Interviewer: The target is tRNA (guanine-N(1)-)-methyltransferase from Protochlamydia amoebophila: MIVDILSLFPGYFKGPFDESILKRAQEKGLLTIRLTDIRDFADNRFHRVDDRPYGGGPGMVMMPQPVTMAIQHVKTPEAKVIYLSPQGRTLNAVKCRQLALEKHLILLCGHYEGIDQRVLDEEVDEEISIGDYVLTNGCLAAIVLLDAFSRFIPGVLGHPSAAAEDSFEGGLLDYPHYTRPEVFQGCSVPNVLLSGNHQEIAKWRHEQALKKTQEIRPDLLA

The starting design is an 89-residue minibinder: MNVKEILEKAKGLLEEGKFEELSDFAYDMIWTLYYEARKEKTAKSYKAKEILAEVMAANSKAVKTGDYEELYREMQKLKEVERLLEEMR

Co-folded model of the target and the binder:
């Protein structure tokens, strides 16, 4: 898979993809990440990527021309253009599975108050939100999106079923986990986990996941 | 203005050392051709837009590096853009 990230701050991406699992995925050729600076497509007379919004209001808006040219620079017939925006549909595991099947993704990072709507209407295939909050810019959202969906790319995780067993795949929050030692600060590991009875362990884990979900995320049970 | 005239003017600006004017002219001509290319949504129009974006990247690179002769060489690709636009019509 090829992922092009378009932003005003390519430096945001120098750390997150250089470690551990994502580094190995790139070394294996499962994922290729390319960074494009939208400023490289600005009018050289002004070196300007933003201007005041028509109709007034606070802040600045990204100009359509440099964003359009940056998209066209990396676009292929197979490319899907995604805009990271709090106005988008909220990311979930289903969307992540769908994105992991794409051959080419273009991740467009918004800055300022956003991007001129005419670019979104003409060039963007989807708007995706990572939650009901506003970030300082779209770069962190692009990092979250890429990290989340890359787990579903075959060979990125060590275990073939690891992504299928993640939280939110069964509609429940995760069950509690215990490891050595058996007793810690006077508290014992639940006896069912020590029993070797896999049917009773699975039943207990489901009950704990359900209890936690009812307490913290009752909306997942609706 | 056709691509032959664009390249002749660009060559003149390059030879006279008017690099800032060359860059501004290239920017404006790339957008002029882009506007023509976007009038249709065909494989030829997509190819034309791709080439125009490559020439725009070369324009920005020339400003950073001072290699305006390389910009002029990249601008030769506008001949292919013109050919693609004529075939669309």
């Amino acid at each position: 898979m090829i992922v092009d990230i378009l932003s005003l701050f390519p430096g945001y991406f120098k750390g997150p993809f250089d470690e551990s699992i994502l580094k190995r995925a790139q070394e294996k050729g499962l994922l290729t990440i390319r960074l494009t600076d939208i400023r490289d497509f600005a009018d050289n007379r002004f070196h300007r990527v933003d201007d005041r919004p028509y109709g007034g209001g606070p802040g600045m808006v990204m100009m359509p021309q440099p964003v359009t040219m940056a998209i066209q620079h990396v676009k292929t017939p197979e490319a899907k253009v995604i805009y990271l925006s709090p106005q988008g549909r909220t990311l979930n595991a289903v969307k992540c599975r769908q994105l992991a099947l794409e051959k080419h993704l273009i991740l467009l990072c918004g800055h300022y108050e956003g991007i001129d709507q005419r670019v979104l209407d003409e060039e963007v295939d989807e708007e995706i939100s990572i939650g009901d909050y506003v970030l300082t810019n779209g770069c962190l959202a692009a990092i979250v999106l890429l990290d989340a969906f890359s787990r579903f790319i075959p060979g990125v995780l060590g275990h073939p079923s690891a992504a299928a067993e993640d939280s939110f795949e069964g509609g429940l929050l995760d069950y509690p986990h215990y490891t050595r030692p058996e007793v810690f600060q006077g508290c014992s590991v639940p006896n069912v986990l020590l029993s070797g009875n896999h049917q009773e362990i699975a039943k207990w884990r489901h009950e704990q996941a359900l209890k936690k979900t009812q307490e913290i995320r009752p909306d997942l049970l609706a | 203005m056709n691509v032959k005239e664009i390249l002749e003017k660009a060559k003149g600006l390059l030879e006279e050392g008017k690099f800032e004017e060359l860059s501004d002219f290239a920017y404006d001509m790339i957008w002029t051709l882009y506007y023509e290319a976007r009038k249709e949504k065909t494989a030829k129009s997509y190819k034309a837009k791709e080439i125009l974006a490559e020439v725009m990247a070369a324009n920005s690179k020339a400003v950073k590096t001072g290699d305006y002769e390389e910009l002029y060489r990249e601008m030769q690709k506008l001949k292919e853009v013109e050919r693609l636009l004529e075939e669309m019509r």

How does it sit?

Designer: All structures and binding effects here are computed rather than measured. The binder's second and third helices lie against the target, with Trp31, Tyr34 and Met56 around target Met69 and salt bridges on either side. Each variant builds on the template, the best design so far.

Interviewer: Binder Tyr27 touches target Asp43, Asp28 pairs with target Arg45, Ala53 meets target Gln72 and His73, and Ala57 meets target Phe41. Do Tyr27His, Asp28Glu, Ala53Thr and Ala57Phe together weaken or strengthen association?

Designer: They are predicted to weaken it greatly, and no reliable pose emerges. Larger side chains may not fit where the alanines sit, but no single change can be blamed.

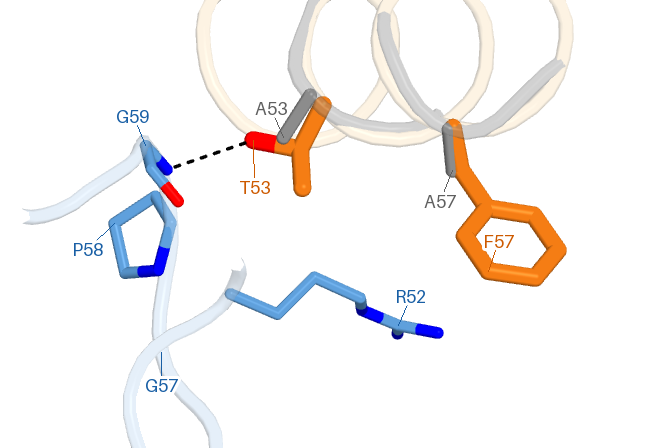
Ala53Thr and Ala57Phe near target Arg52, Gly57, Pro58 and Gly59, with the old binder overlaid on the new pose (old side chains gray, new orange, target blue). In every panel, a dashed line is a polar contact in that particular model; the text goes by what most predictions agree on, which may be fewer bonds.

Interviewer: Binder Ser60 hydrogen-bonds to the backbone of target Asp40. True or false: Ser60Asn costs binding.

Designer: False; predicted binding is about the same. Asparagine keeps that bond and adds one to target Asn44, while binder Lys41 loses its salt bridge to target Glu122. The template stays.

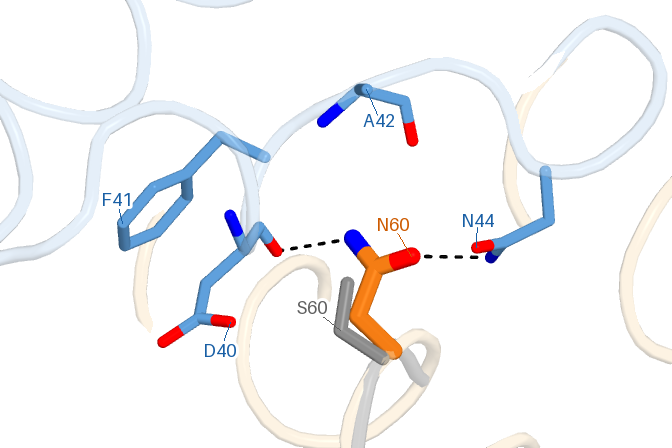
Ser60Asn beside target Asp40 and Asn44.

Interviewer: Binder Asp28 and Arg38 form salt bridges with target Arg45 and Glu122, respectively. Would Asp28Gln with Arg38Tyr hurt?

Designer: Yes, it's predicted to hurt. Glutamine finds no steady partner, and tyrosine hydrogen-bonds to target Glu122. Giving up both charge pairs probably matters, although binder Glu20 picks up target Arg45.

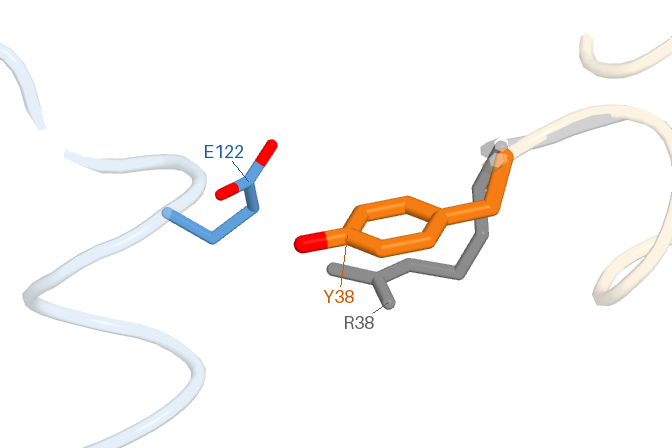
Arg38Tyr beside target Glu122.

Interviewer: Binder Met56 rests on target Phe41 and Met69, and Val63 on target Asn44. Is Met56Tyr with Val63Gln bad news?

Designer: No, predicted binding rises sharply, and this becomes the template. Tyrosine keeps methionine's partners and hydrogen-bonds to target Asp43, while glutamine only grazes that loop. A ring with a polar tip plausibly suits a greasy patch with a polar rim, though neither change is tested alone.

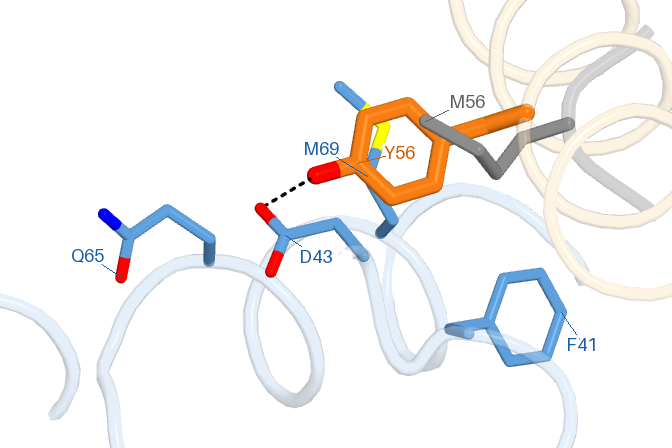
Met56Tyr among target Phe41, Asp43, Gln65 and Met69.

Interviewer: Binder Lys64 now leans on target His47. Is binding diminished by Lys64Arg?

Designer: Yes, in the prediction. Arginine pairs with target Asp40, but binder Tyr27 and Tyr56 lose hold of target Asp43, which may outweigh the new bridge.

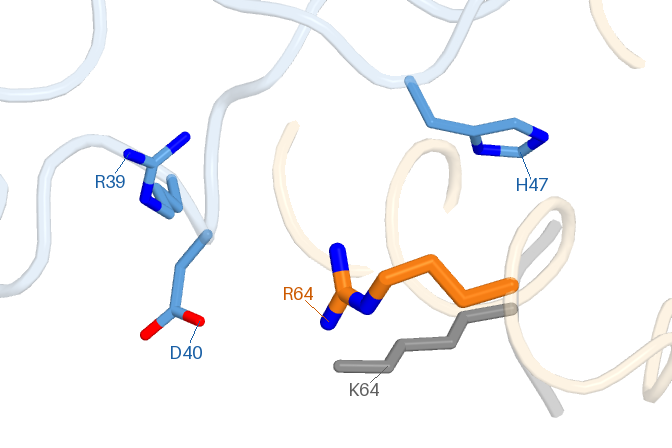
Lys64Arg near target Arg39, Asp40 and His47.

Interviewer: Tighter or looser if Lys64Arg comes with Arg38Lys, at the bridge to target Glu122?

Designer: Neither, as modelled, so the template stays. Lysine keeps the bridge, and arginine engages target Asp40 and His47. Since Lys64Arg alone fares worse, Arg38Lys seems to compensate.

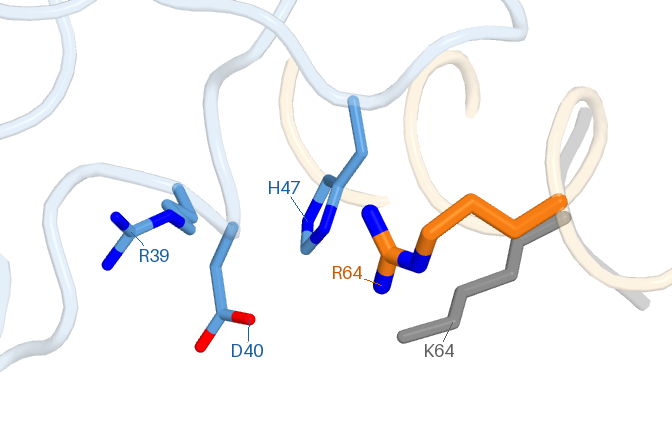
Lys64Arg with target Arg39, Asp40 and His47.

Interviewer: Binder Glu50 only brushes target Gln72 and His73. Does Glu50Arg weaken or strengthen association?

Designer: It strengthens predicted association slightly and joins the template. Arginine lies against target His73, perhaps thanks to its longer reach.

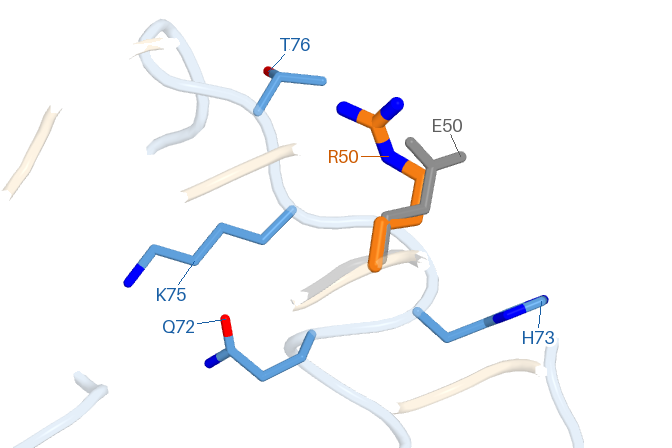
Glu50Arg near target Gln72, His73, Lys75 and Thr76.

Interviewer: Binder Lys4, Met29 and Glu40 have no steady target contact, while Lys64 touches target His47. True or false: Lys4Glu, Met29Lys, Glu40Asp and Lys64Arg together cost binding.

Designer: True, a little predicted binding is lost. Arginine still touches target His47, and the others stay off the interface. Binder Tyr27 loses its bond to the backbone of target Ala42, but neutral variants lose that too, so the cause is unclear.

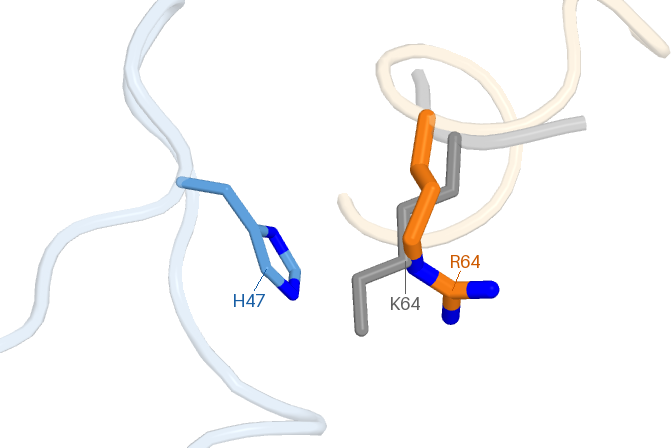
Lys64Arg beside target His47.

Interviewer: With binder Arg50 in place, would Arg38Lys plus Lys64Arg hurt, at the contacts with target Glu122 and His47?

Designer: No real effect is expected, and neither is kept. Lysine holds target Glu122, while arginine trades target His47 for Asp40. Contacts gained at target Asn44 may balance losses nearby.

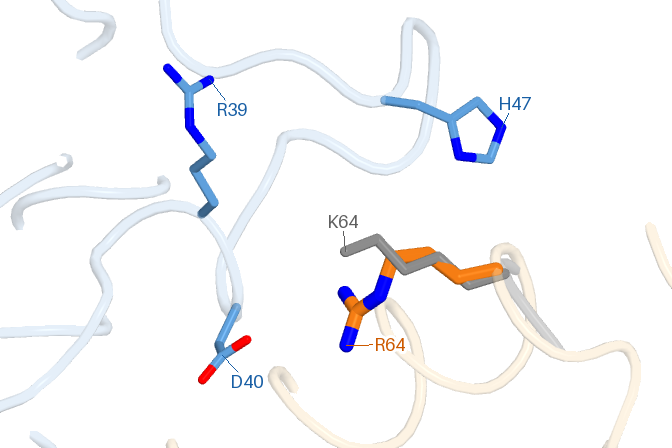
Lys64Arg alongside target Arg39, Asp40 and His47.

Interviewer: Binder Trp31 covers target Gln65, Thr68 and Met69. Is Trp31Phe bad news, combined with Lys64Arg beside target His47?

Designer: Yes, predicted binding suffers badly. Phenylalanine reaches only target Gln65, and binder Tyr34 loses target Thr68 and Glu123, although arginine hydrogen-bonds to target His47. The smaller ring probably covers this helix less well, but Lys64Arg may share the blame.

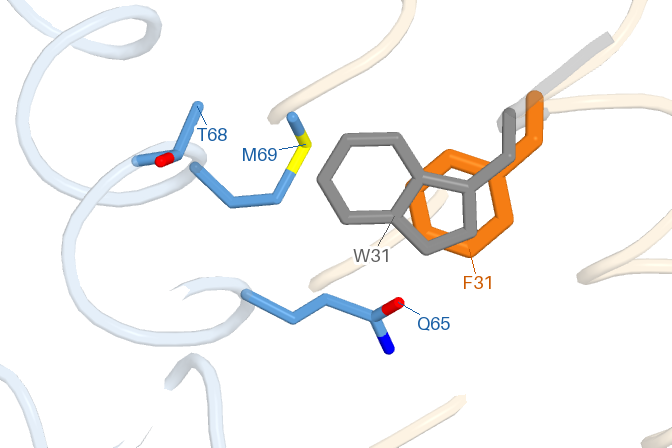
Trp31Phe with target Gln65, Thr68 and Met69.

Interviewer: Binder Tyr34 lies across target Thr68, Met69 and Gln72 and hydrogen-bonds to Glu123, while binder Gln63 skims the target loop. Is binding diminished by Tyr34Gln with Gln63Ser?

Designer: Yes, computed binding is diminished. Glutamine keeps only target Met69, and binder Arg38 loses its salt bridge. Serine's new hydrogen bond to target His47 apparently cannot make up for the missing ring.

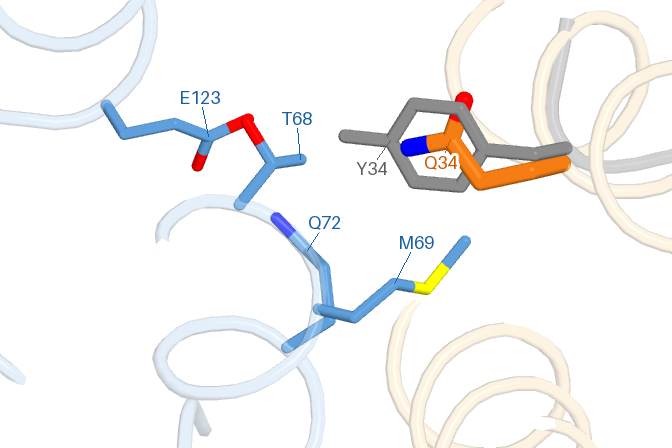
Tyr34Gln among target Thr68, Met69, Gln72 and Glu123.

Interviewer: Take Thr32Glu and Glu40Asp, both off the interface, with Arg38Lys and Lys64Arg, at target Glu122 and His47. Tighter or looser?

Designer: Neither, by prediction, so the template stands. Lysine pairs with target Glu122 and arginine with target Asp40. The new acidic residues find no partner and seem to add little.

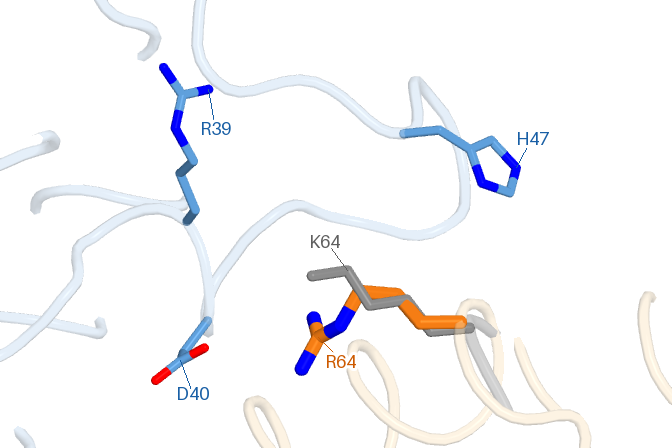
Lys64Arg close to target Arg39, Asp40 and His47.

Interviewer: Of binder Asn2, Lys9, Arg38 and Thr42, only the arginine steadily touches the target, at Glu122. Do Asn2Ser, Lys9Glu, Arg38Lys and Thr42Ser weaken or strengthen association?

Designer: They strengthen it in the prediction, and all four enter the template. Binder Lys38 keeps the salt bridge and also nestles against target Glu122, while the rest make no lasting contact. That small difference doesn't fully explain the gain.

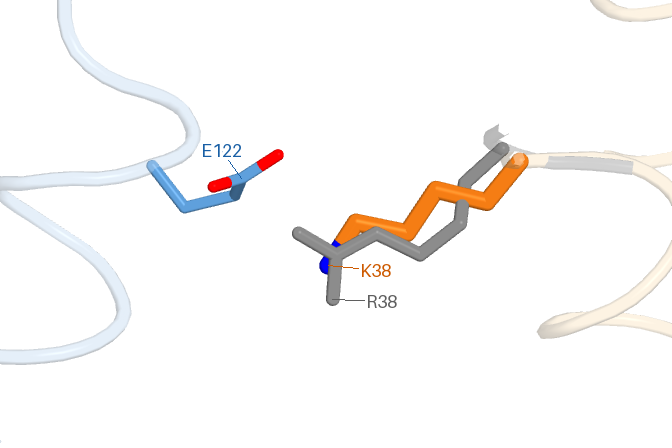
Arg38Lys beside target Glu122.

Interviewer: Binder Ser60 now hydrogen-bonds to the backbone of target Asp40 and Ala42. True or false: Ser60Phe costs binding.

Designer: True, though the predicted loss is slight. Phenylalanine cannot make those bonds, but it presses against target Ala42 and His47, which may repay part of the cost.

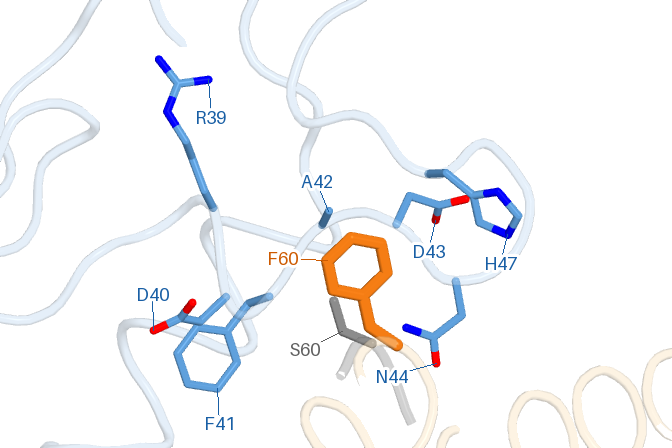
Ser60Phe near target Asp40, Ala42, Asn44 and His47.

Interviewer: Binder Lys49 touches target Gln72, while binder Trp31, Tyr56 and Ser60 hold the contacts already described. Would Trp31Phe, Lys49Arg, Tyr56Phe and Ser60Thr hurt?

Designer: Yes, they're predicted to hurt. Binder Phe31 misses target Thr68, and Phe56 lacks the hydroxyl that bonded to target Asp43. Arginine keeps target Gln72, and threonine bonds to target Ala42 and Asn44. The trimmed aromatics are plausible causes, though neither is isolated.

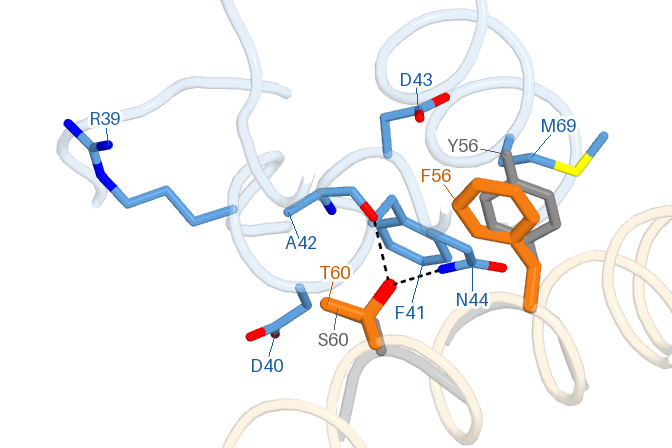
Tyr56Phe and Ser60Thr among target Asp40, Phe41, Ala42, Asp43, Asn44 and Met69.

Interviewer: Which design comes out best?

Designer: The template carrying Asn2Ser, Lys9Glu, Arg38Lys, Thr42Ser, Glu50Arg, Met56Tyr and Val63Gln. It is predicted to bind far better than the start, with a confidently modelled interface.

Its sequence is: MSVKEILEEAKGLLEEGKFEELSDFAYDMIWTLYYEAKKEKSAKSYKAKRILAEVYAANSKAQKTGDYEELYREMQKLKEVERLLEEMR

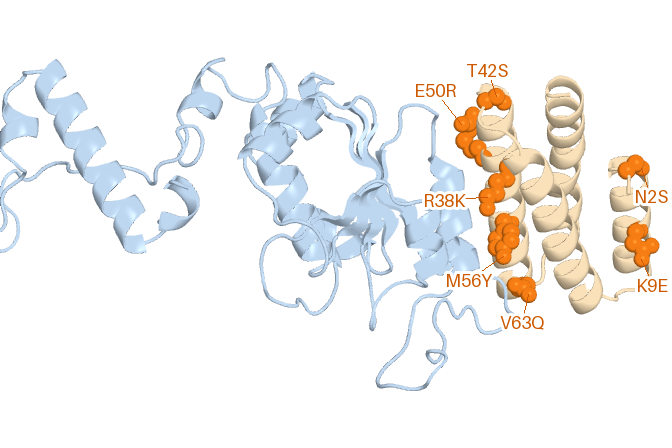
The final complex, target pale blue and binder pale orange, with side chains that differ from the start as orange spheres.

Interviewer: What does this target want from a binder?

Designer: The predictions favor large aromatics around target Met69: tryptophan at binder position 31, and tyrosines at 34 and 56, whose hydroxyls reach target Glu123 and Asp43. Around them, they favor a positive charge at 38 facing target Glu122, with lysine in the best design, and a small hydrogen-bonding residue at 60 for the target backbone. Arginine at 50, against target His73, helps slightly. The best design also keeps Tyr27 and Gln63 along the target loop, and alanines at 53 and 57, though their separate contributions are untested.

The predictions discourage Lys64Arg alone and, mildly, phenylalanine at 60. Variants that trim the aromatics or enlarge those alanines also fare worse, although that evidence comes from combined changes.